Shaping a nanobody against an HPt domain

Our site centered on a glutamate, an acidic residue on a helix beside a run of mostly nonpolar side chains. It belonged to the target, an HPt domain-containing protein from Verrucomicrobiota. Every structure and binding effect you will meet here was computed, and none was measured.

The target sequence was: MTTQPPTAELADLAEGLGHENVRTLVRTFLRDFPQSLIELASGDRRTQHRQAHSLKSNTRLIGMHELSARLALLEDRLAEEKGGDLTSQEFAAIEAEFAAVAAVLQEFARE

The starting nanobody was: QVQLQESGGGLVQAGGSLRLSCAASGNIDSIILVGWYRQAPGKEREFVAAIFAGGMLRYADSVKGRFTISRDNAKNTVYLQMNSLKPEDTAVYYCASNKTNYWGQGTQVTVSS

Backbone model:
């Protein structure tokens, strides 16, 4: 059973790399994302900035543009010495956006 | 500044249940996660479970299926429901958040054979 890539970015990657290589990329993303969230939640500001940057890049690569844009704003704020800290509301929004797309990504990656 | 207070420990027979409480006060809007940790005599402190601001949950493999972490926002309290307790669960249990600077006194859980 073959599930089509759920984003244009994943479809483009699949054309160049093949579907199985792109499924492996998505499996890796899904495996690593929860740990990145833990580090974002509990890390010092430098760690939080580094995680926001990495998550921004990874979500952009796979076409999760709304989440990537949120992470970009967070990254910029964390780079400023006087920028505000990550809030519980912002973190909850990141969790919700990831959950909304994770089921679709998991279906694609299952094969 | 965030203050966390553990309670609910005690002595229980193997197979029994306990519910631990972690009551939060202070700047609670800054709490992104609350975690439970435990330390048995002669061992290092280990992760048990965590709940995140949006409801994501994490459990150590050793407690999955037996322990449940939850939150009551009206009471600013995180709970750890511990079922099917085993002697190896005997430890001092601590809660901590992303904003706590040090460990509290914890709450003792003792599971007898």
């Amino acid at each position: 059973m073959t599930t089509q890539p759920p984003t244009a970015e994943l479809a483009d990657l699949a054309e160049g790399l093949g579907h199985e290589n792109v499924r492996t990329l998505v499996r890796t993303f899904l495996r690593d994302f929860p740990q990145s969230l833990i580090e974002l939640a509990s890390g010092d500001r430098r760690t939080q900035h580094r995680q926001a940057h990495s998550l921004k890049s990874n979500t952009r690569l796979i076409g999760m543009h709304e989440l990537s844009a949120r992470l970009a704003l967070l990254e910029d704020r964390l780079a400023e010495e006087k920028g505000g800290d990550l809030t519980s509301q912002e973190f909850a929004a990141i969790e919700a956006e990831f959950a909304a797309v994770a089921a679709v990504l998991q279906e694609f990656a299952r094969e | 500044q965030v203050q966390l207070q553990e309670s609910g420990g005690g002595l229980v027979q193997a197979g029994g249940s306990l519910r631990l409480s972690c009551a939060a006060s202070g700047n609670i809007d800054s709490i992104i996660l609350v975690g439970w940790y435990r330390q048995a005599p002669g061992k290092e402190r280990e992760f048990v479970a965590a709940i995140f601001a949006g409801g994501m949950l994490r459990y150590a493999d050793s407690v999955k299926g037996r322990f449940t972490i939850s939150r009551d926002n009206a009471k600013n309290t995180v709970y750890l429901q511990m079922n099917s307790l085993k002697p190896e669960d005997t430890a001092v249990y601590y809660c901590a958040s992303n904003k706590t600077n040090y460990w509290g006194q914890g709450t003792q859980v003792t599971v007898s054979s």

We numbered each chain sequentially, without an antibody scheme. At the start, the binder's Ile32 and Leu33 in CDR1 and Phe52 in CDR2 covered a patch including the target's Ile38, Ala41 and Phe91. The backbone of binder Gly54 and Met56 hydrogen-bonded to that glutamate, Glu95, and binder Lys99 formed a salt bridge with target Asp85. Each step edited the best design so far, the baseline.

We began with G54A, and in simulations this variant bound far less favorably than the baseline. Glycine's backbone had bonded to target Glu95, but with alanine the complex could not be placed reliably. Perhaps the loop, as it then sat, accommodated the methyl group poorly.

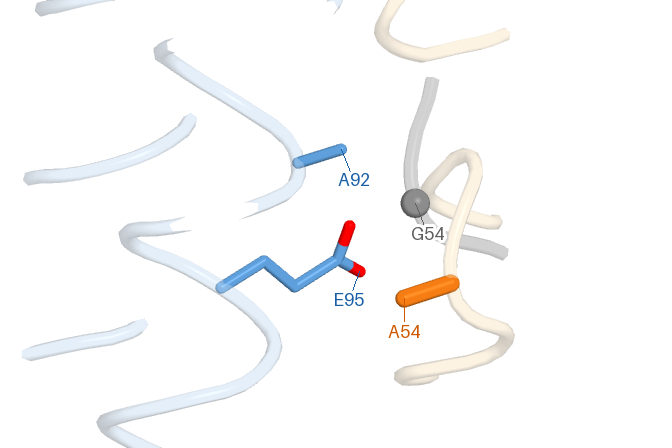
G54A is shown near target Ala92 and Glu95, with the old side chain gray, the new one orange and the target's residues blue. In every panel, a dashed line is a polar contact in that particular model; the discussion ignores those that don't recur across predictions.

Next came I32M+L33V+R58N, and the predicted interaction gained strength. Met32 kept isoleucine's contacts with target Ala41, Leu86 and Phe91 and added Thr87 and Ser88, plausibly through its longer, flexible side chain. Val33 only grazed Ala41 and Ser42, where leucine had rested, and binder position 58 moved from Ile38 to Pro34. The binder's framework residue Phe47 also reached Gln35 and Ile38, while Ala53 lost its contact with Ser88. No single edit could take the credit, and all three entered the baseline.

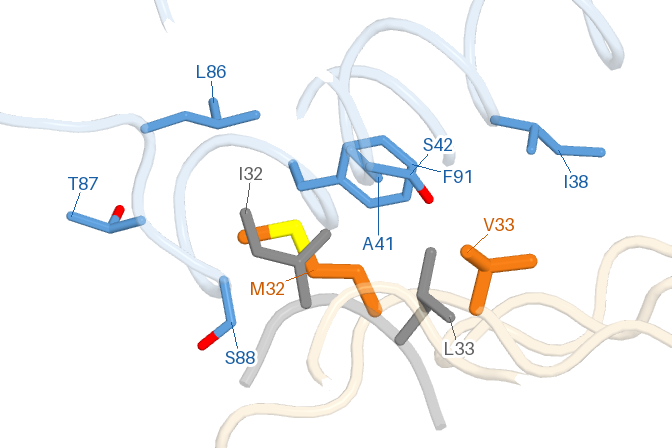
I32M and L33V are shown with target Ile38, Ala41, Ser42, Leu86, Thr87, Ser88 and Phe91.

As far as modelled binding went, M32W+V33T+F52V was detrimental, and it gave no dependable complex. Binder Phe52 had spanned target Pro34, Leu37, Ile38, Phe91 and Glu95. Valine may have been too short for that surface, or tryptophan too bulky for methionine's place, but we could not separate these from the more polar Thr33.

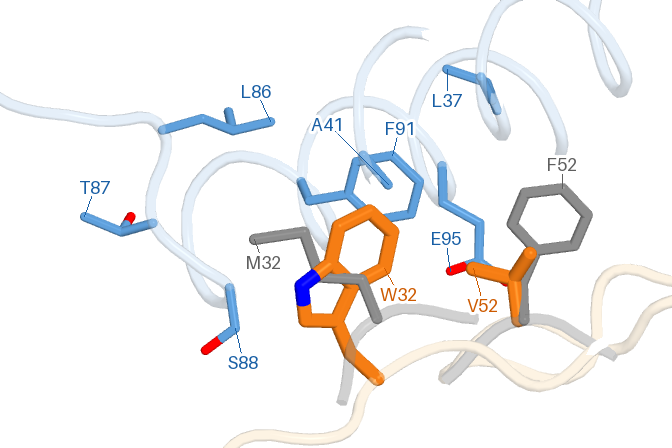
M32W and F52V, laid onto the earlier pose, are shown with target Leu37, Ala41, Leu86, Thr87, Ser88, Phe91 and Glu95.

Relative to the baseline, F52M gave a roughly equivalent predicted binder. Methionine lost the contact with target Glu95 but still covered Pro34, Leu37, Ile38 and Phe91. This suggested that nonpolar reach mattered more here than an aromatic ring. Phenylalanine stayed.

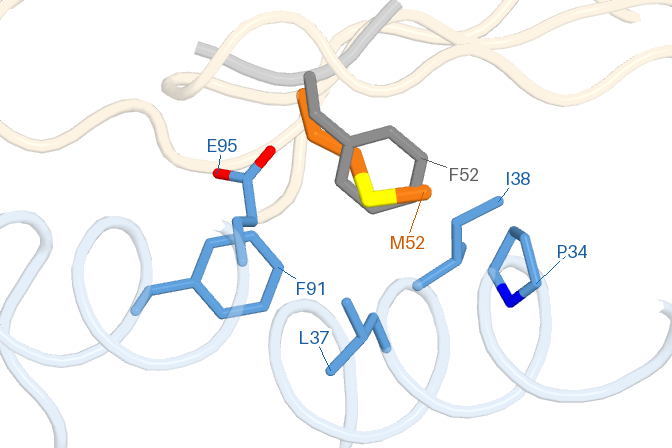
F52M is shown with target Pro34, Leu37, Ile38, Phe91 and Glu95.

The G54S+N58F+N98Q variant was predicted to associate far less readily, and its placement was uncertain. In the baseline, Gly54 had bonded to target Glu95, Asn58 had touched Pro34, and Asn98 in CDR3 had rested on Ala41 and Ser42. Every edit added bulk at a contact, so crowding was possible, though we could not say where.

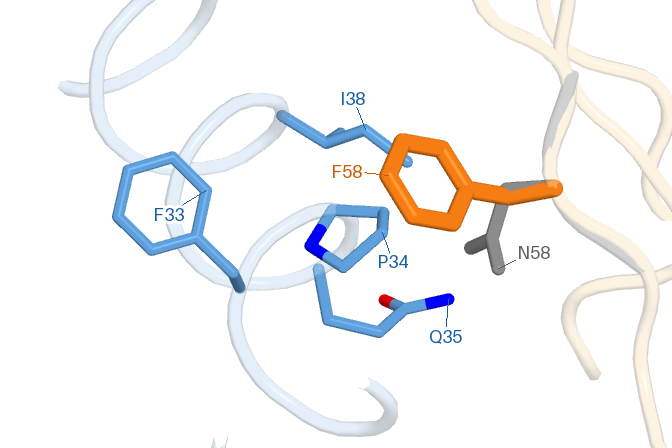
N58F, laid onto the earlier pose, is shown with target Phe33, Pro34, Gln35 and Ile38.

Then came A53I, which in simulations bound far more favorably. Alanine had merely brushed target Glu95, whereas isoleucine settled against Phe91 and Ala92. The larger, branched side chain probably buried nonpolar surface that a methyl group could not reach. This edit joined the baseline.

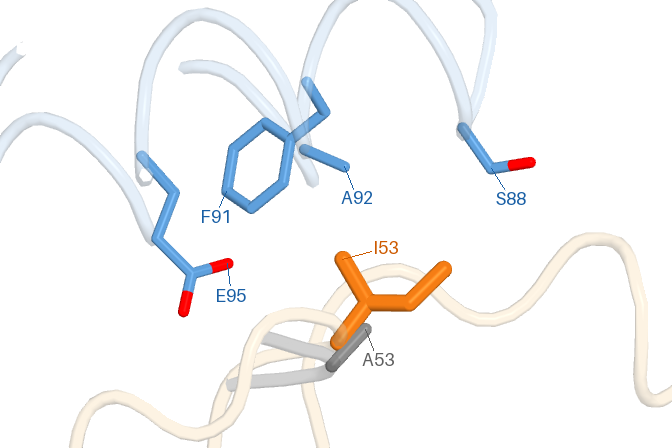
A53I is shown with target Ser88, Phe91, Ala92 and Glu95.

With G54A+N101R, the computed interaction gained strength. Ala54 kept the backbone bond to target Glu95 and now lay against both it and Ala92, while binder Ile53 added its own backbone bond to the glutamate. Arg101 lightly touched Ser42, where asparagine had made no lasting contact. Remember that G54A alone had fared badly at the start. The intervening edits may have reseated the loop, although the arginine could also have contributed. Both edits were carried forward.

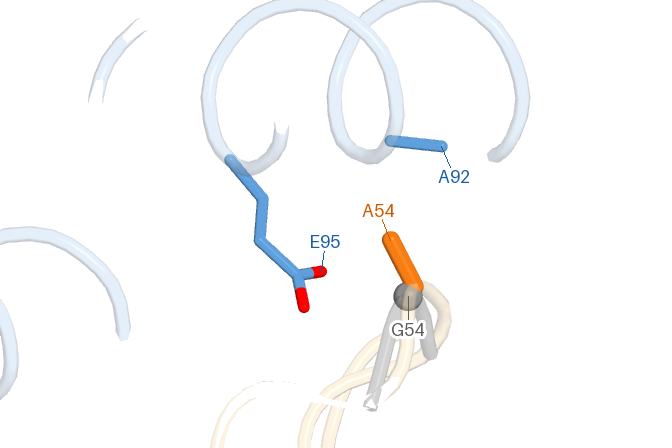
G54A is shown with target Ala92 and Glu95.

For predicted binding, K99G+T100H was about neutral. Neither CDR3 position held a steady contact in this baseline, the starting salt bridge having gone. Gly99 skimmed target Ile38 and Ser42, His100 skimmed Glu39 and Ser42, and binder Asn98 lost its contact with Ser42. Such glancing contacts apparently added little, and we kept neither edit.

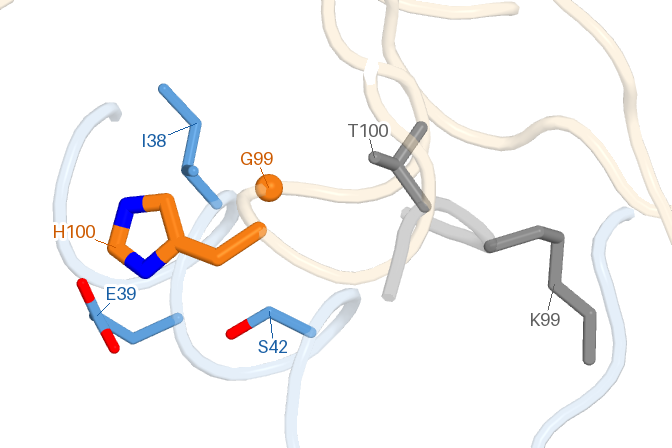
K99G and T100H are shown with target Ile38, Glu39 and Ser42, the old binder laid onto the new pose.

D29T likewise left a roughly equivalent binder in the model. Asp29 in CDR1 had made a backbone hydrogen bond to target Ser88, and threonine made no persistent contact. That bond therefore seemed dispensable, though the baseline kept aspartate.

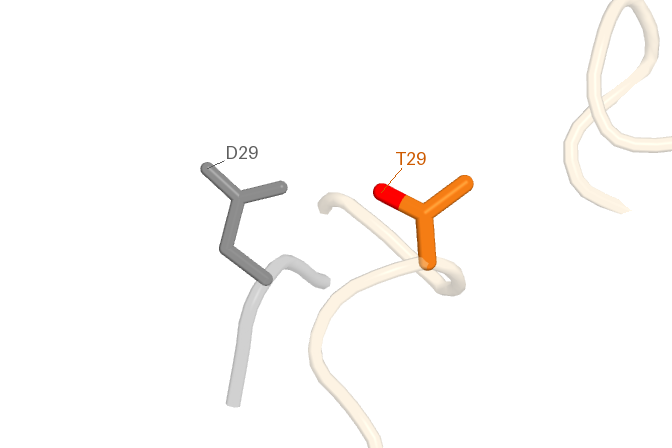
D29T is shown with the old binder laid onto the new pose and no target residue near enough to draw.

The V34M+T100H variant was expected to associate far less readily. Binder position 34 had no steady target contact with either side chain, His100 came to rest on target Ser42, and binder Asn58 gained a hydrogen bond to Gln35. These contacts did not explain the loss. Since His100 had been tolerated beside Gly99, we might suspect that methionine disturbed the nanobody's own packing, but that edit was never tested alone.

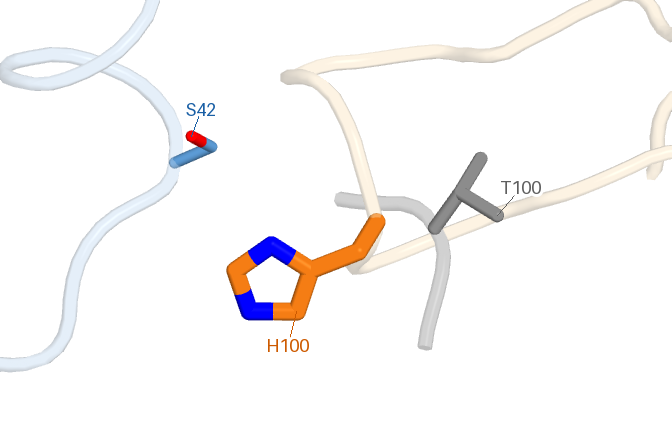
T100H is shown with target Ser42, the old binder laid onto the new pose.

In simulations, D29S+K99G bound about as favorably as the baseline. Serine preserved the backbone bond to target Ser88, while Gly99 again came lightly against Ile38 and Ser42. Neither charged side chain appeared necessary, and the baseline stood.

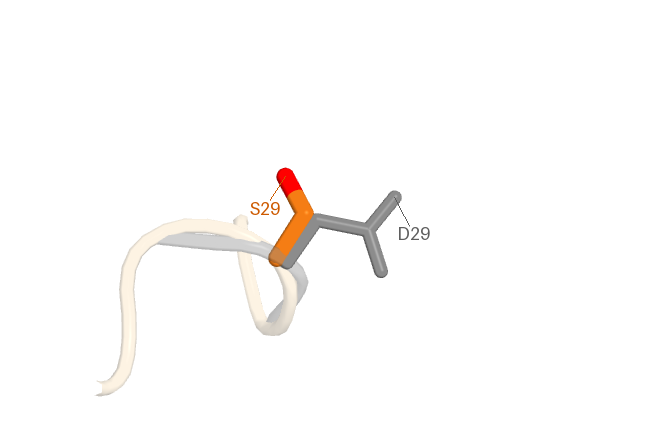
D29S is shown with no target residue close enough to draw.

With A54Y+N58M+R101H, the predicted interaction lost strength. Tyr54 retained the backbone bond to target Glu95 but traded Ala92 for Ala96. Met58 added Gln35 to its contact with Pro34, His101 gave up the faint touch on Ser42, and binder Phe47 came off Ile38. The larger side chains may have shifted the fit, though no one edit could be blamed.

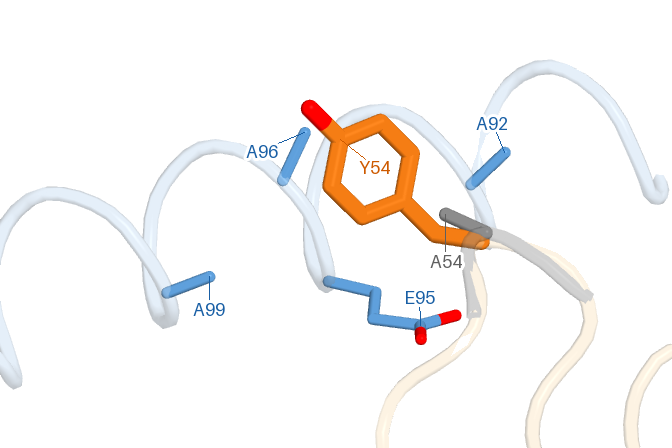
A54Y is shown with target Ala92, Glu95, Ala96 and Ala99.

As for modelled binding, F52V+I53L was strongly detrimental, and no reliable arrangement emerged. Binder Phe52 and Ile53 had together covered the target from Pro34 and Ile38 across to Phe91 and Ala92. Both variants containing Val52 had now fared poorly, consistent with a need for reach, but leucine's different branching might also have mattered.

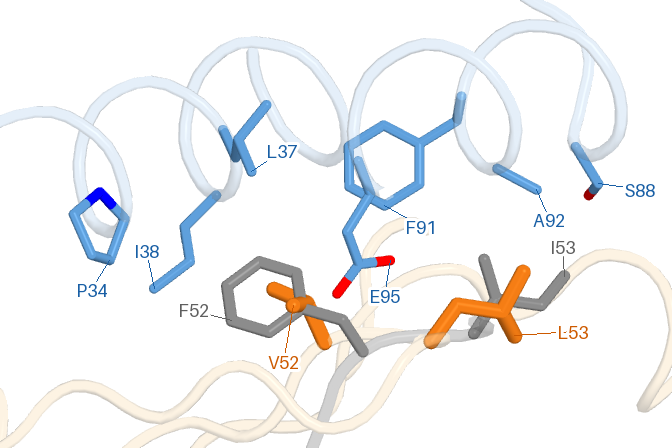
F52V and I53L are shown with target Pro34, Leu37, Ile38, Ser88, Phe91, Ala92 and Glu95.

K99G alone made an about equivalent predicted binder. Glycine grazed target Ile38 and Ser42, where lysine had held nothing steadily. Binder Val33 gained Ile38 and Arg101 bonded to the backbone of Gly43, while Asn98 lost Ser42. These shifts seemed to cancel, and lysine stayed.

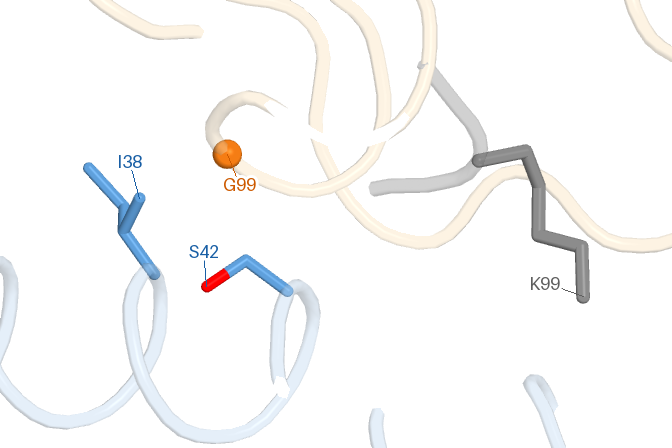
K99G is shown with target Ile38 and Ser42, the old binder laid onto the new pose.

The I31N variant was predicted to associate far less readily, with no trustworthy placement. Ile31 had only brushed target Ser88, so its contacts did not account for this. Its nonpolar side chain may have supported CDR1 in a way that polar asparagine could not.

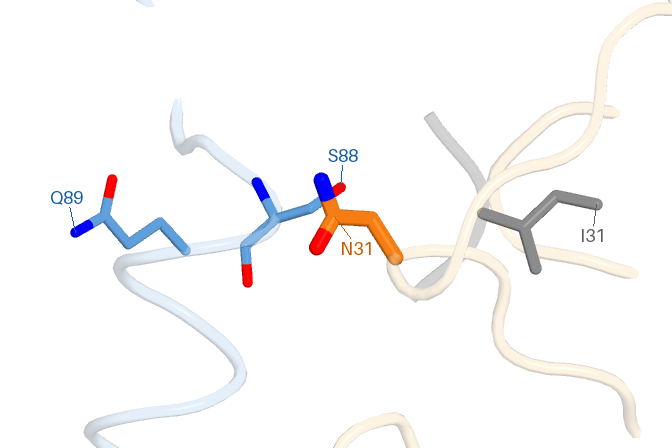
I31N, laid onto the earlier pose, is shown with target Ser88 and Gln89.

In simulations, N98V bound far less favorably. Asparagine had rested on target Ala41 and Ser42, whereas valine met Ile38 instead. Binder Val33 gained Phe91, and Asp29 lost its bond to Ser88. Branched, nonpolar valine may have changed how the loops sat, and its new hydrophobic contact evidently did not compensate.

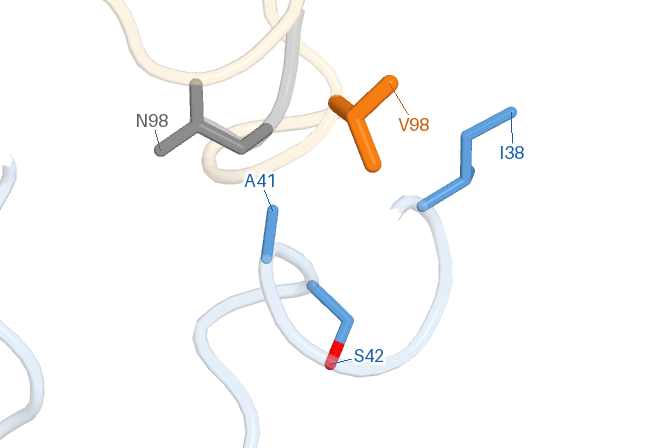
N98V is shown with target Ile38, Ala41 and Ser42.

The best design overall thus carried I32M+L33V+A53I+G54A+R58N+N101R. It was predicted to bind far better than the starting nanobody, with a confidently modelled interface.

Its sequence was: QVQLQESGGGLVQAGGSLRLSCAASGNIDSIMVVGWYRQAPGKEREFVAAIFIAGMLNYADSVKGRFTISRDNAKNTVYLQMNSLKPEDTAVYYCASNKTRYWGQGTQVTVSS

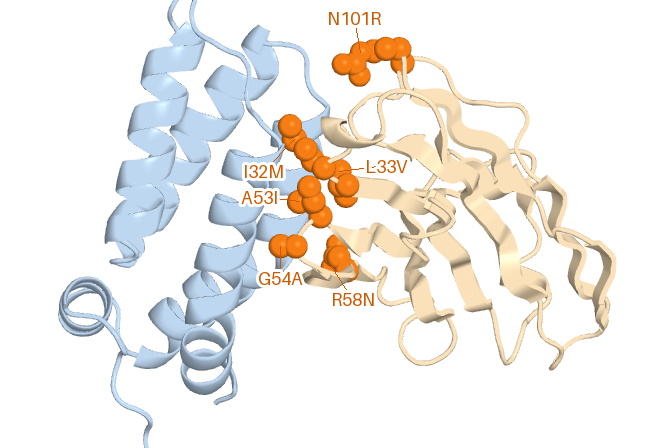
The whole final complex is shown with the target pale blue, the binder pale orange and the side chains that differ from the start as orange spheres.

So what did this target want? The predictions favored a CDR2 backbone, from binder Ile53 through Met56, that hydrogen-bonded to target Glu95, with nonpolar side chains around it. Binder position 52 suited phenylalanine or methionine, long enough to span Pro34, Leu37, Ile38 and Phe91. Isoleucine at 53, against Phe91 and Ala92, gave the clearest predicted gain from a single edit. Position 54 suited a small residue, with alanine favored only in the later setting.

Around that center, the favored binder had Met32 reaching from target Ala41 to Phe91, Phe47 on Gln35 and Ile38, Met56 on Pro34 and Phe98, Asn58 on Pro34, and Asn98 on Ala41 and Ser42. Binder positions 29 and 99 tolerated the substitutions tried, as did 100 in one pairing. The predictions argued against asparagine at 31 and valine at 98 and, less certainly because other edits came along, against valine at 52, methionine at 34, and bulky residues at 32, 54 and 58.